The target is a NUDIX domain-containing protein from Terriglobia.

Target sequence: MIIQDGRVLLVERAKEPLKGYWSLPGGAVETGEALEDALRREVLEETGLEVEVLGLVEVFERVTRDVEGAAEYHYILLDYVCVPTGGVLCAADDAAQARWFSLAELDGLRITEGTPPVIRKAFAWFAERTARK

Starting minibinder: SEAFIAFELAIPLKRPAPDPPDPEVVVPLTTTDPDDAPVQRELLERAGAAVERAFRLLGIRNGRVRRRLTAQ

A model of the two together, with the target as the first chain:
């Protein structure tokens, strides 16, 4: 059986909680910033890489509430797939490491909860896109 | 093998202080693959709906969402 592989970038948490767990790199939009500009800025800051944005693969929400139960923060989480176009991989100060992994290599990793389904979706989406070219 | 980054971008919205500015969230997306455009449109609609839900939950009365898909 022949399996077509790619590699995804993950970052290792440097601090508690979940020190030593791997997750997707991530960051937040700043006030007034266009989303794709925020994406390129955050990827560069977190990983040292310049990228081309290919598409969106998932949308999540997370609500935090105050002590009275009223919504205080609402996060809309957008999972994008990008490809590197330049730069040199360099993990940000808040990450212990940044490494490329194939899908098979994920079996031995401690990965933050909720991340593996997104990784699998991104691999499938990316593989389908590259097969069409 | 080919390499990609899956990056999680967060849009943080906060319950407004008195006299807030009018928030607008623009969710743009550029795609170069016309076969993928319907999927990207559906995801943009989901993102916009999530922002609208956030406005309601946080009490943001004058918030606006603009969705924009641009093919290249």
């Amino acid at each position: 059986m022949i399996i077509q592989d790619g590699r995804v970038l993950l970052v290792e948490r440097a601090k508690e909680p979940l020190k030593g767990y791997w997750s997707l790199p991530g960051g937040a939009v700043e006030t007034g910033e266009a989303l794709e500009d925020a994406l390129r800025r955050e990827v560069l800051e977190e990983t040292g890489l310049e990228v081309e944005v290919l598409g969106l693969v998932e949308v999540f929400e997370r609500v935090t509430r105050d002590v009275e139960g009223a919504a205080e923060y609402h996060y809309i989480l957008l999972d994008y797939v990008c490809v590197p176009t330049g730069g040199v991989l360099c993990a940000a100060d808040d990450a212990a490491q940044a490494r490329w992994f194939s899908l098979a290599e994920l079996d031995g990793l401690r990965i933050t909860e909720g991340t593996p389904p997104v990784i699998r979706k991104a691999f499938a989406w990316f593989a389908e896109r590259t097969a069409r070219k | 093998s080919e390499a990609f980054i899956a990056f999680e971008l967060a849009i943080p919205l906060k319950r407004p202080a008195p006299d807030p500015p009018d928030p607008e969230v623009v969710v743009p997306l550029t795609t170069t693959d016309p076969d993928d455009a319907p999927v990207q449109r559906e995801l943009l609609e989901r993102a916009g709906a999530a922002v609208e839900r956030a406005f309601r939950l946080l009490g943001i009365r004058n918030g606006r969402v603009r969705r924009r898909l641009t093919a290249q």

All structures and binding effects described here are predicted by computation, not measured.

What does Phe7Lys/Gln40Leu do to the starting binder?

Prediction: The modelled interaction gets far weaker, and the mutant has no reliable pose. In the parent sequence, Phe7 on the first strand lies against target Pro25, Leu39, Val43 and their neighbours, while Gln40 on the helix hydrogen-bonds to the backbone of target Leu56. Burying a charge among hydrophobic residues could be costly, as could losing that bond, and the two cannot be separated here.

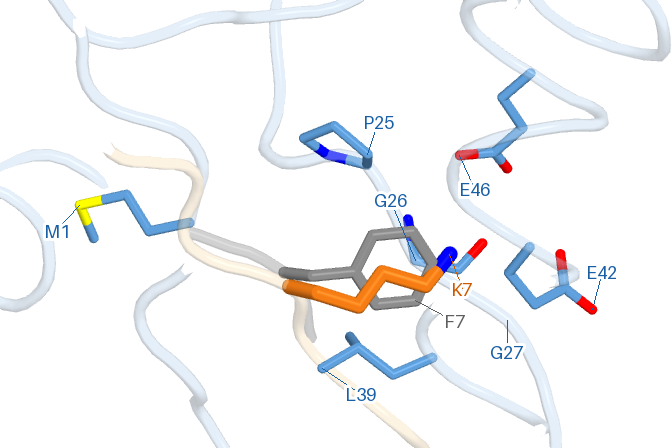
Phe7Lys near target Pro25, Leu39 and Glu42, with the old side chain gray, the new one orange and target residues blue. These views use one predicted model apiece and draw its polar contacts as dashes; the text counts only contacts that most of the models share.

How does Lys14Arg, at the end of the first strand, fare?

Prediction: This edit strengthens the modelled interaction and is carried forward. Both side chains rest on target Tyr73, though arginine's flat guanidinium group may suit the ring better. Elsewhere, binder Arg15 gains a hydrogen bond to the backbone of target Ala70, and binder Glu24 picks up target Thr31 and Gly32, so the benefit may be indirect.

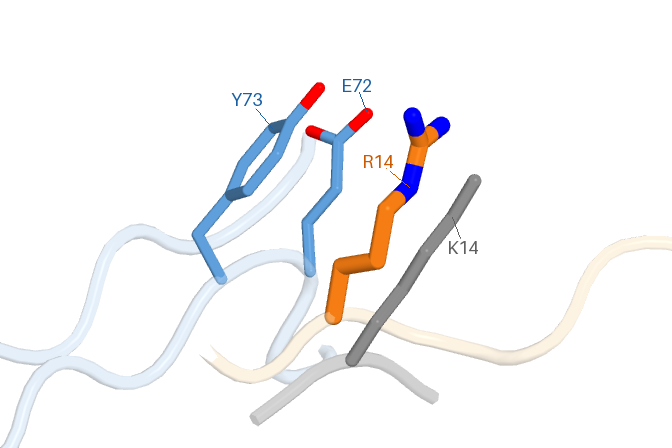
Lys14Arg beside target Glu72 and Tyr73.

What happens with Glu2Arg/Arg68Thr?

Prediction: The modelled interaction gets stronger, and this mutant becomes the parent sequence. Near the binder's N-terminus, Arg2 keeps the backbone hydrogen bond to target Arg7 and the contact with Phe126. On the third strand, Thr68 gives up arginine's salt bridge to target Asp37 and its contact with Ala34. Binder residues 28, 29 and 31 gain contacts while Glu24 loses some, but nothing clearly explains the improvement.

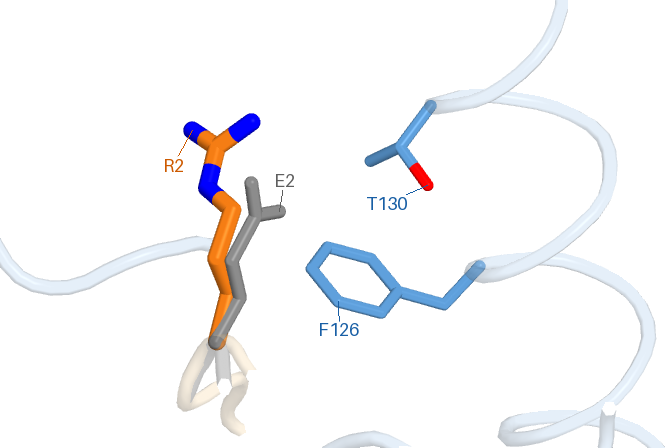
Glu2Arg with target Phe126 and Thr130.

What about Leu57Asn, late in the helix?

Prediction: The modelled interaction is essentially unchanged, so the parent sequence stays. Leucine only grazes target Ala71 and His74, whereas asparagine sits against His74 and hydrogen-bonds to it. At the edge of an interface, such a bond may do little more than replace one to water.

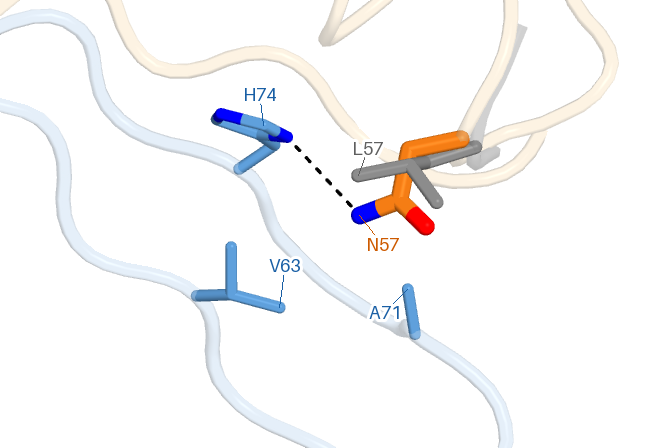
Leu57Asn near target Val63, Ala71 and His74.

Where does Pro20Asp/Val26Ile lead?

Prediction: It gives a stronger modelled interaction, and both edits are kept. Loop position 20 has no lasting target contact with either residue. On the second strand, Val26 had none either, but Ile26 lies along target Gly32, Glu33 and Ala34 and makes a backbone hydrogen bond with Leu35. Binder Glu24 regains its bond to target Thr31 as residues 28, 29 and 31 lose contacts. The strand seems to settle differently, and either edit could be responsible.

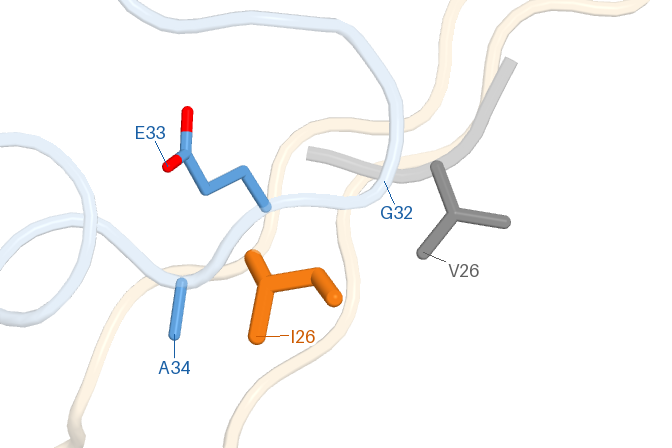
Val26Ile with target Gly32, Glu33 and Ala34, the old binder overlaid on the new pose.

What does Val39Glu do near the start of the helix?

Prediction: The modelled interaction holds level, and the edit is not kept. Valine makes no consistent contact with the target, while glutamate reaches Trp125 and hydrogen-bonds to it. The cost of taking water away from a carboxylate may cancel the gain.

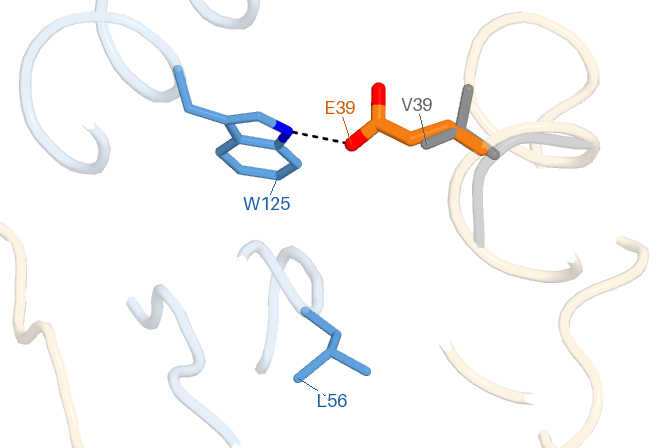
Val39Glu near target Leu56 and Trp125.

How does the first strand respond to Ile5Tyr?

Prediction: The modelled interaction gets weaker, and Ile5 stays. Isoleucine occupies a hydrophobic pocket formed by target Leu9, Leu49, Cys82, Pro84 and Trp100. Tyrosine keeps the backbone bond to Cys82 and reaches Val43 and Val51, but leaves Pro84, and binder Phe7 loses touch with target Gly27 and Glu46. A rigid ring with a polar tip probably fits this pocket poorly.

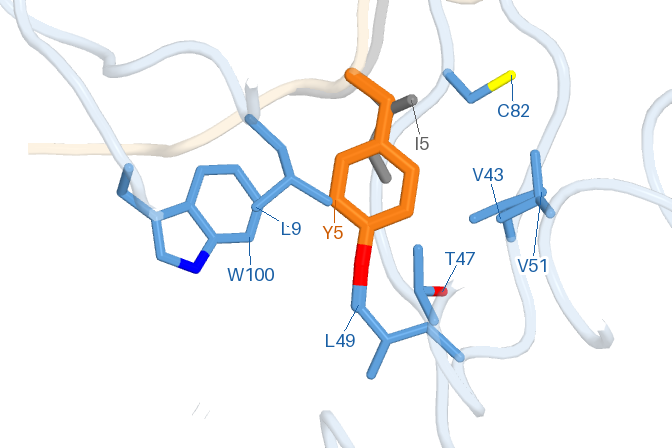
Ile5Tyr among target Leu9, Val43, Leu49, Val51, Cys82 and Trp100.

What comes of Arg15Leu/Leu43Tyr?

Prediction: A much weaker modelled interaction, so both edits are dropped. Just past the first strand, Arg15 forms a salt bridge with target Asp66 and hydrogen-bonds to the backbone of Ala70, Ala71 and Glu72. Leucine merely brushes the last two. On the helix, Tyr43 trades leucine's contact with target Val59 for Glu58 and adds hydrogen bonds to Lys121 and the Val57 backbone. Losing arginine's polar network is a plausible cause, though the tyrosine may contribute.

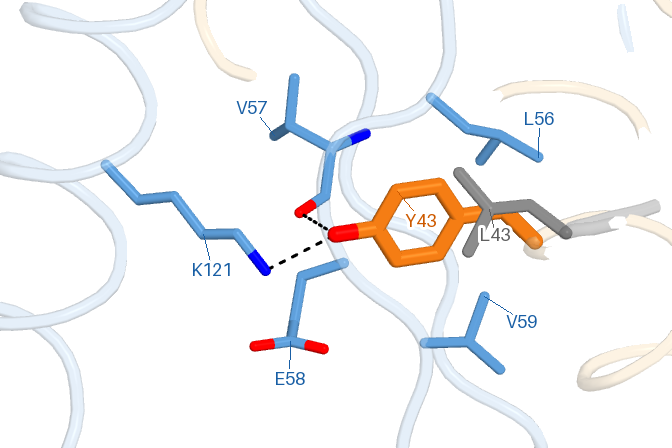
Leu43Tyr beside target Leu56, Val57, Glu58, Val59 and Lys121.

How does Leu57Asn behave now that the parent sequence carries Asp20 and Ile26?

Prediction: Once again the modelled interaction hardly moves, and Leu57 remains. Asparagine makes the same hydrogen bond to target His74, while binder Leu43 loses contact with target Val59. Position 57 appears to accept either a polar or a nonpolar side chain.

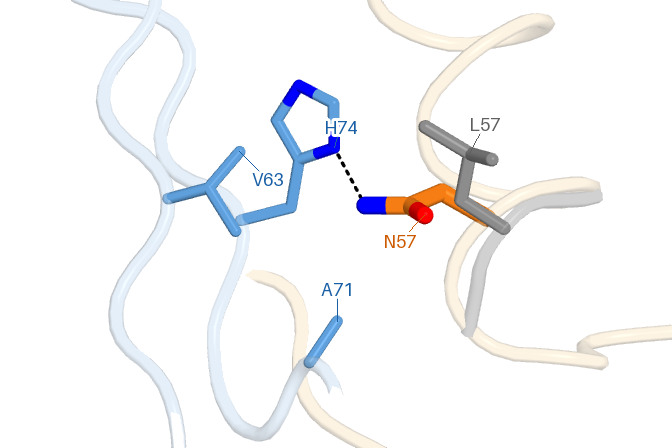
Leu57Asn with target Val63, Ala71 and His74.

What if Ile26Val restores the original residue on the second strand?

Prediction: The modelled interaction is about as strong as before, and the parent sequence keeps Ile26. Valine now makes the same contacts with target Gly32, Glu33 and Ala34, and the same backbone bond with Leu35. Isoleucine's extra carbon is therefore unlikely to explain the earlier gain, which may owe more to Asp20 influencing the strand from the preceding loop.

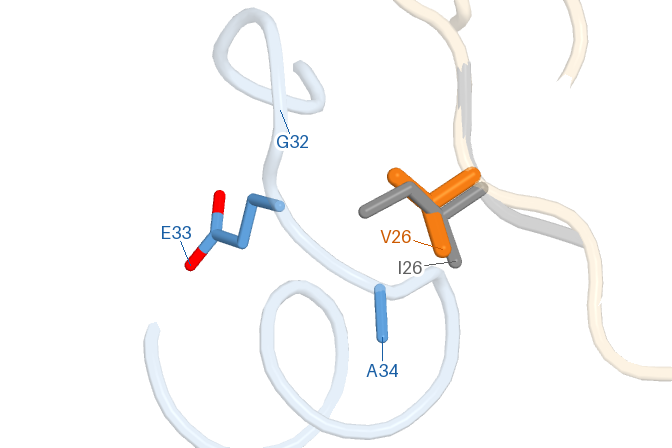
Ile26Val against target Gly32, Glu33 and Ala34.

What is the effect of Glu8Arg/Pro12Val, both on the first strand?

Prediction: Together they make no real difference to the modelled interaction, and neither is adopted. Glu8 sits near the like-charged target Asp79, and arginine turns that into a salt bridge while preserving the backbone bonds to Pro25 and Gly27. Val12 keeps proline's contact with target Tyr75 and swaps Ala28 for Tyr73. The contacts do not explain why better charge matching brings no net benefit.

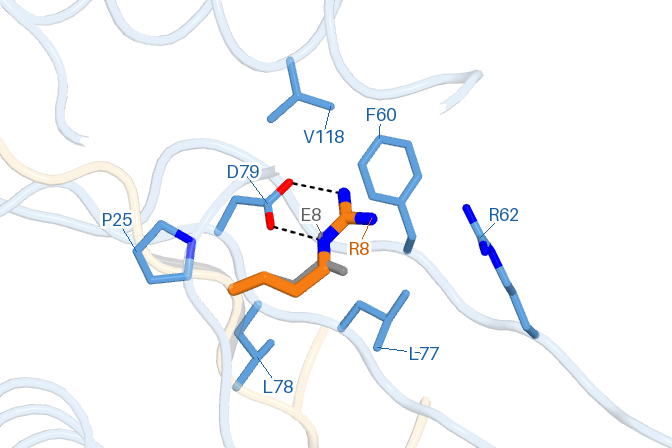
Glu8Arg near target Pro25, Leu77 and Asp79.

How about Ser1Thr/Pro23Asn?

Prediction: This mutant's modelled interaction is weaker, and it is set aside. At the N-terminus, Thr1 touches target Gly6, where serine had no regular partner. Asn23 loses proline's faint contact with target Thr31, and binder Glu24 lets go of Thr31 and Gly32 as residues 28 to 30 gain contacts. Proline may help position the second strand, but its edit is not tested alone.

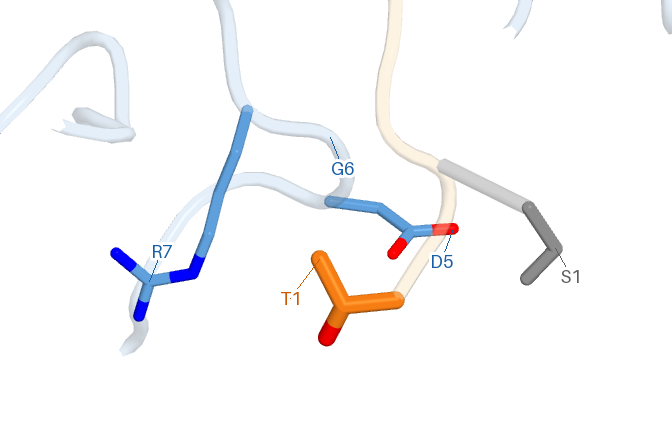
Ser1Thr near target Asp5, Gly6 and Arg7, the old binder overlaid on the new pose.

What does Phe7Val/Pro12Val do?

Prediction: The modelled interaction stays much the same, as does the parent sequence. Val7 retains target Leu39, Val43 and the backbone bond to Tyr80, but gives up the ring's contacts with Pro25, Gly26, Gly27, Glu42 and Glu46. Val12 again lies on target Tyr73 and Tyr75. A small, strand-friendly hydrophobic residue seems sufficient at position 7.

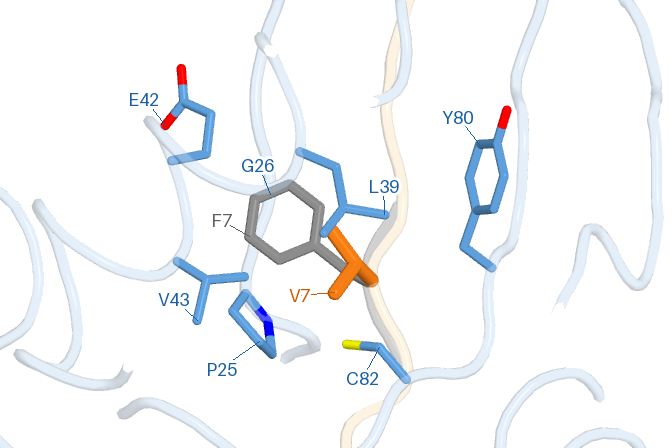
Phe7Val with target Pro25, Leu39, Val43 and Tyr80.

And Ile5Leu/Phe7Val?

Prediction: No clear change in the modelled interaction, so neither edit is kept. Leu5 stays in its pocket, losing target Leu49 and adding Val43, Val51 and Val83. Val7 touches target Pro25, Leu39 and Val43, and both positions hold their backbone bonds. This surface apparently accommodates different aliphatic shapes.

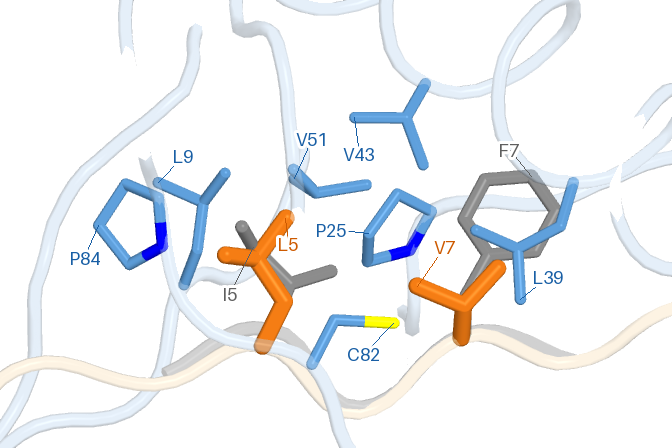
Ile5Leu/Phe7Val among target Leu9, Pro25, Leu39, Val43, Val51 and Cys82.

What follows from Ile26Phe/Leu58Ala?

Prediction: The modelled interaction weakens, and the mutant is discarded. Phe26 touches only target Ala34, losing Gly32, Glu33 and the backbone bond with Leu35. At the end of the helix, Leu58 covers target Ala71, Glu72 and His74, whereas alanine scarcely reaches His74. Binder Arg15 also loses its salt bridge to target Asp66. Too much bulk at one site or too little at the other could be the cause.

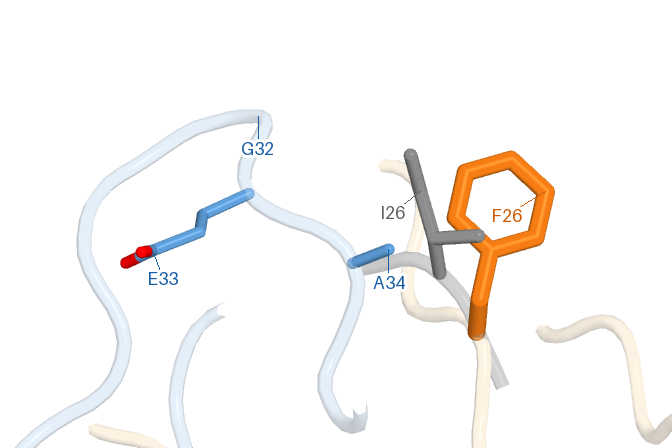
Ile26Phe beside target Gly32, Glu33 and Ala34.

How does Leu13Tyr play out on the first strand?

Prediction: It leaves the modelled interaction roughly where it was and is not carried forward. Tyrosine keeps the backbone hydrogen bond to target His74 and adds contact with Ile76. The backbone pairing, available to either residue, may be what matters here.

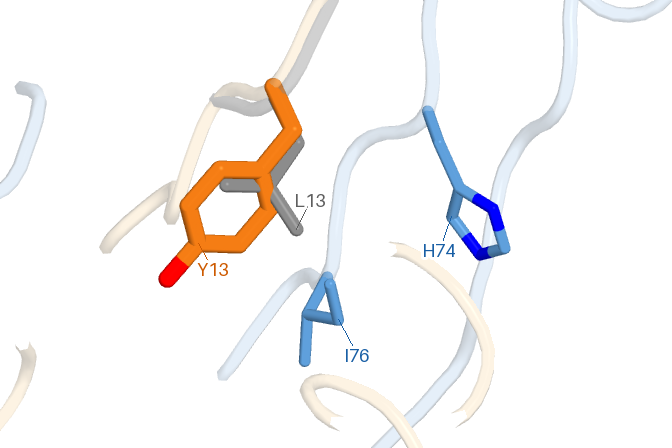
Leu13Tyr next to target His74 and Ile76.

What happens with Ile5Leu/Arg14Gln?

Prediction: The modelled interaction is comparable to that of the parent sequence, which stands. Leu5 contacts target Leu9, Leu49, Val51 and Trp100 and keeps its backbone bond with Cys82. Gln14 lies on target Tyr73 just as arginine does. Positive charge thus seems unnecessary at position 14, and a flat end group, shared by glutamine and arginine but not lysine, may be the useful feature.

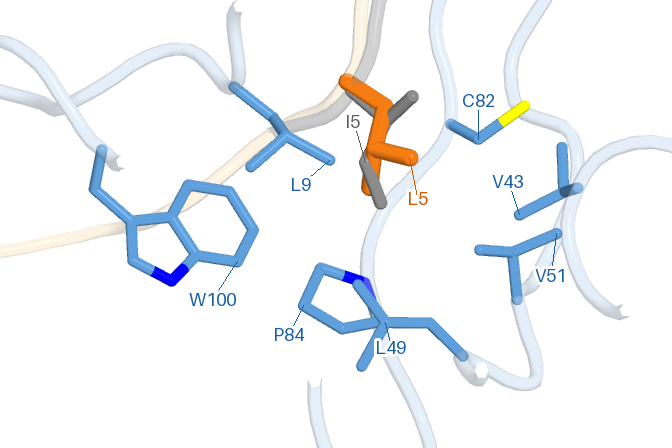
Ile5Leu among target Leu9, Leu49, Val51, Cys82 and Trp100.

What does Arg2Glu/Glu8Asn change?

Prediction: The modelled interaction neither gains nor loses appreciably, and the edits are not kept. Glu2 preserves the backbone bond to target Arg7 and touches Phe126. Asn8 removes the like-charge pairing with target Asp79 and moves from Leu77 to Leu24, its backbone bonds intact. Charge seems to matter little at either position, unless the two effects cancel.

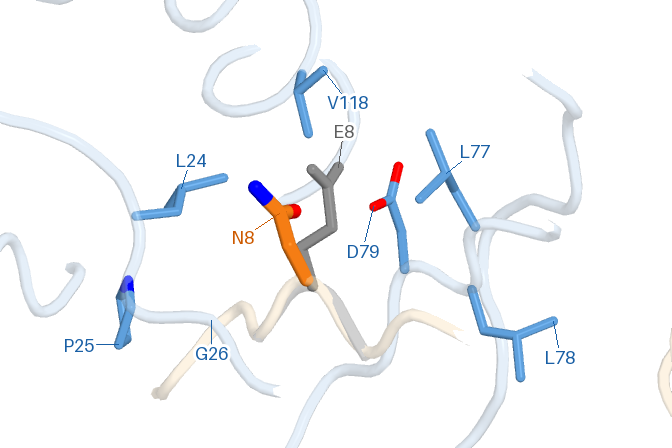
Glu8Asn near target Leu24, Pro25, Leu77 and Asp79.

What does Ala6Tyr do within the first strand?

Prediction: The modelled interaction comes out about even, and Ala6 stays. Alanine touches only target Leu24. Tyrosine also reaches Val57, Asp79, Val81, Val118 and Ala122, hydrogen-bonding to Asp79 and Lys121. Meanwhile binder Ile5 loses target Leu49 and Pro84, and binder Leu43 loses target Val57, so the ring may fill space at its neighbours' expense.

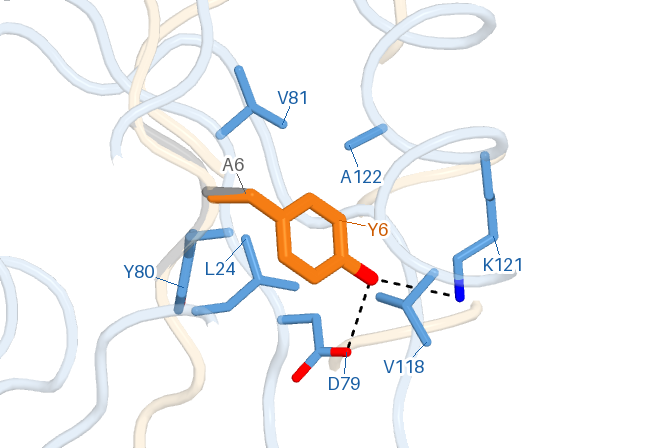
Ala6Tyr among target Leu24, Asp79, Val81, Val118, Lys121 and Ala122.

The best design overall carries Glu2Arg/Lys14Arg/Pro20Asp/Val26Ile/Arg68Thr. Its modelled interaction is far stronger than the starting binder's, and its interface is predicted with confidence.

Final minibinder: SRAFIAFELAIPLRRPAPDDPDPEVIVPLTTTDPDDAPVQRELLERAGAAVERAFRLLGIRNGRVRRTLTAQ

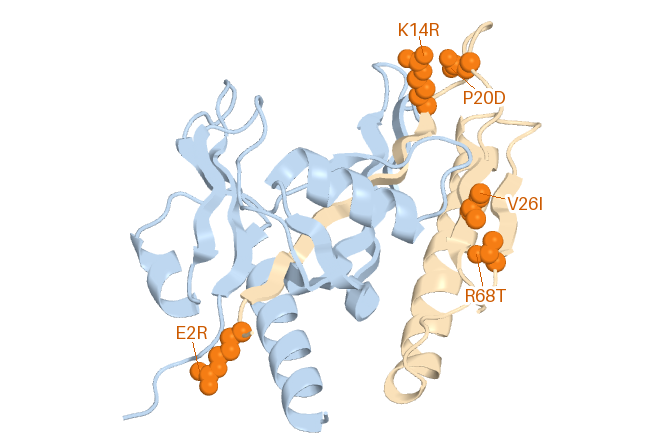
The final complex, with the target pale blue, the binder pale orange and side chains that differ from the start as orange spheres.

The predictions favor a binder whose first strand pairs with the target's backbone along its length, including target Arg7, Leu9, Gly27, His74, Ile76, Leu78, Tyr80 and Cys82. Binder Phe4, Ile5, Phe7, Leu9 and Ile11 supply the hydrophobic contacts, although only positions 5 and 7 are varied. Position 5 suits isoleucine or leucine, and position 7 phenylalanine or valine. Beyond them, the models favor arginine or glutamine at 14 against target Tyr73, and Arg15 reaching target Asp66 and the nearby backbone. The second strand does well with valine or isoleucine at 26, preceded by Asp20 and Pro23. On the helix, Gln40, Leu43 and Leu58 are worth retaining, and Arg46 and Arg53 pair with target Glu58 and Glu61.

The predictions argue against tyrosine at binder position 5. With less certainty, because these edits come in pairs, they also disfavor lysine at 7, phenylalanine at 26, alanine at 58 and the loss of Arg15 or Pro23. Extra hydrogen bonds from positions 6, 39 and 57 bring no predicted gain, so preserving the strand pairing and its hydrophobic fit looks more valuable than adding contacts.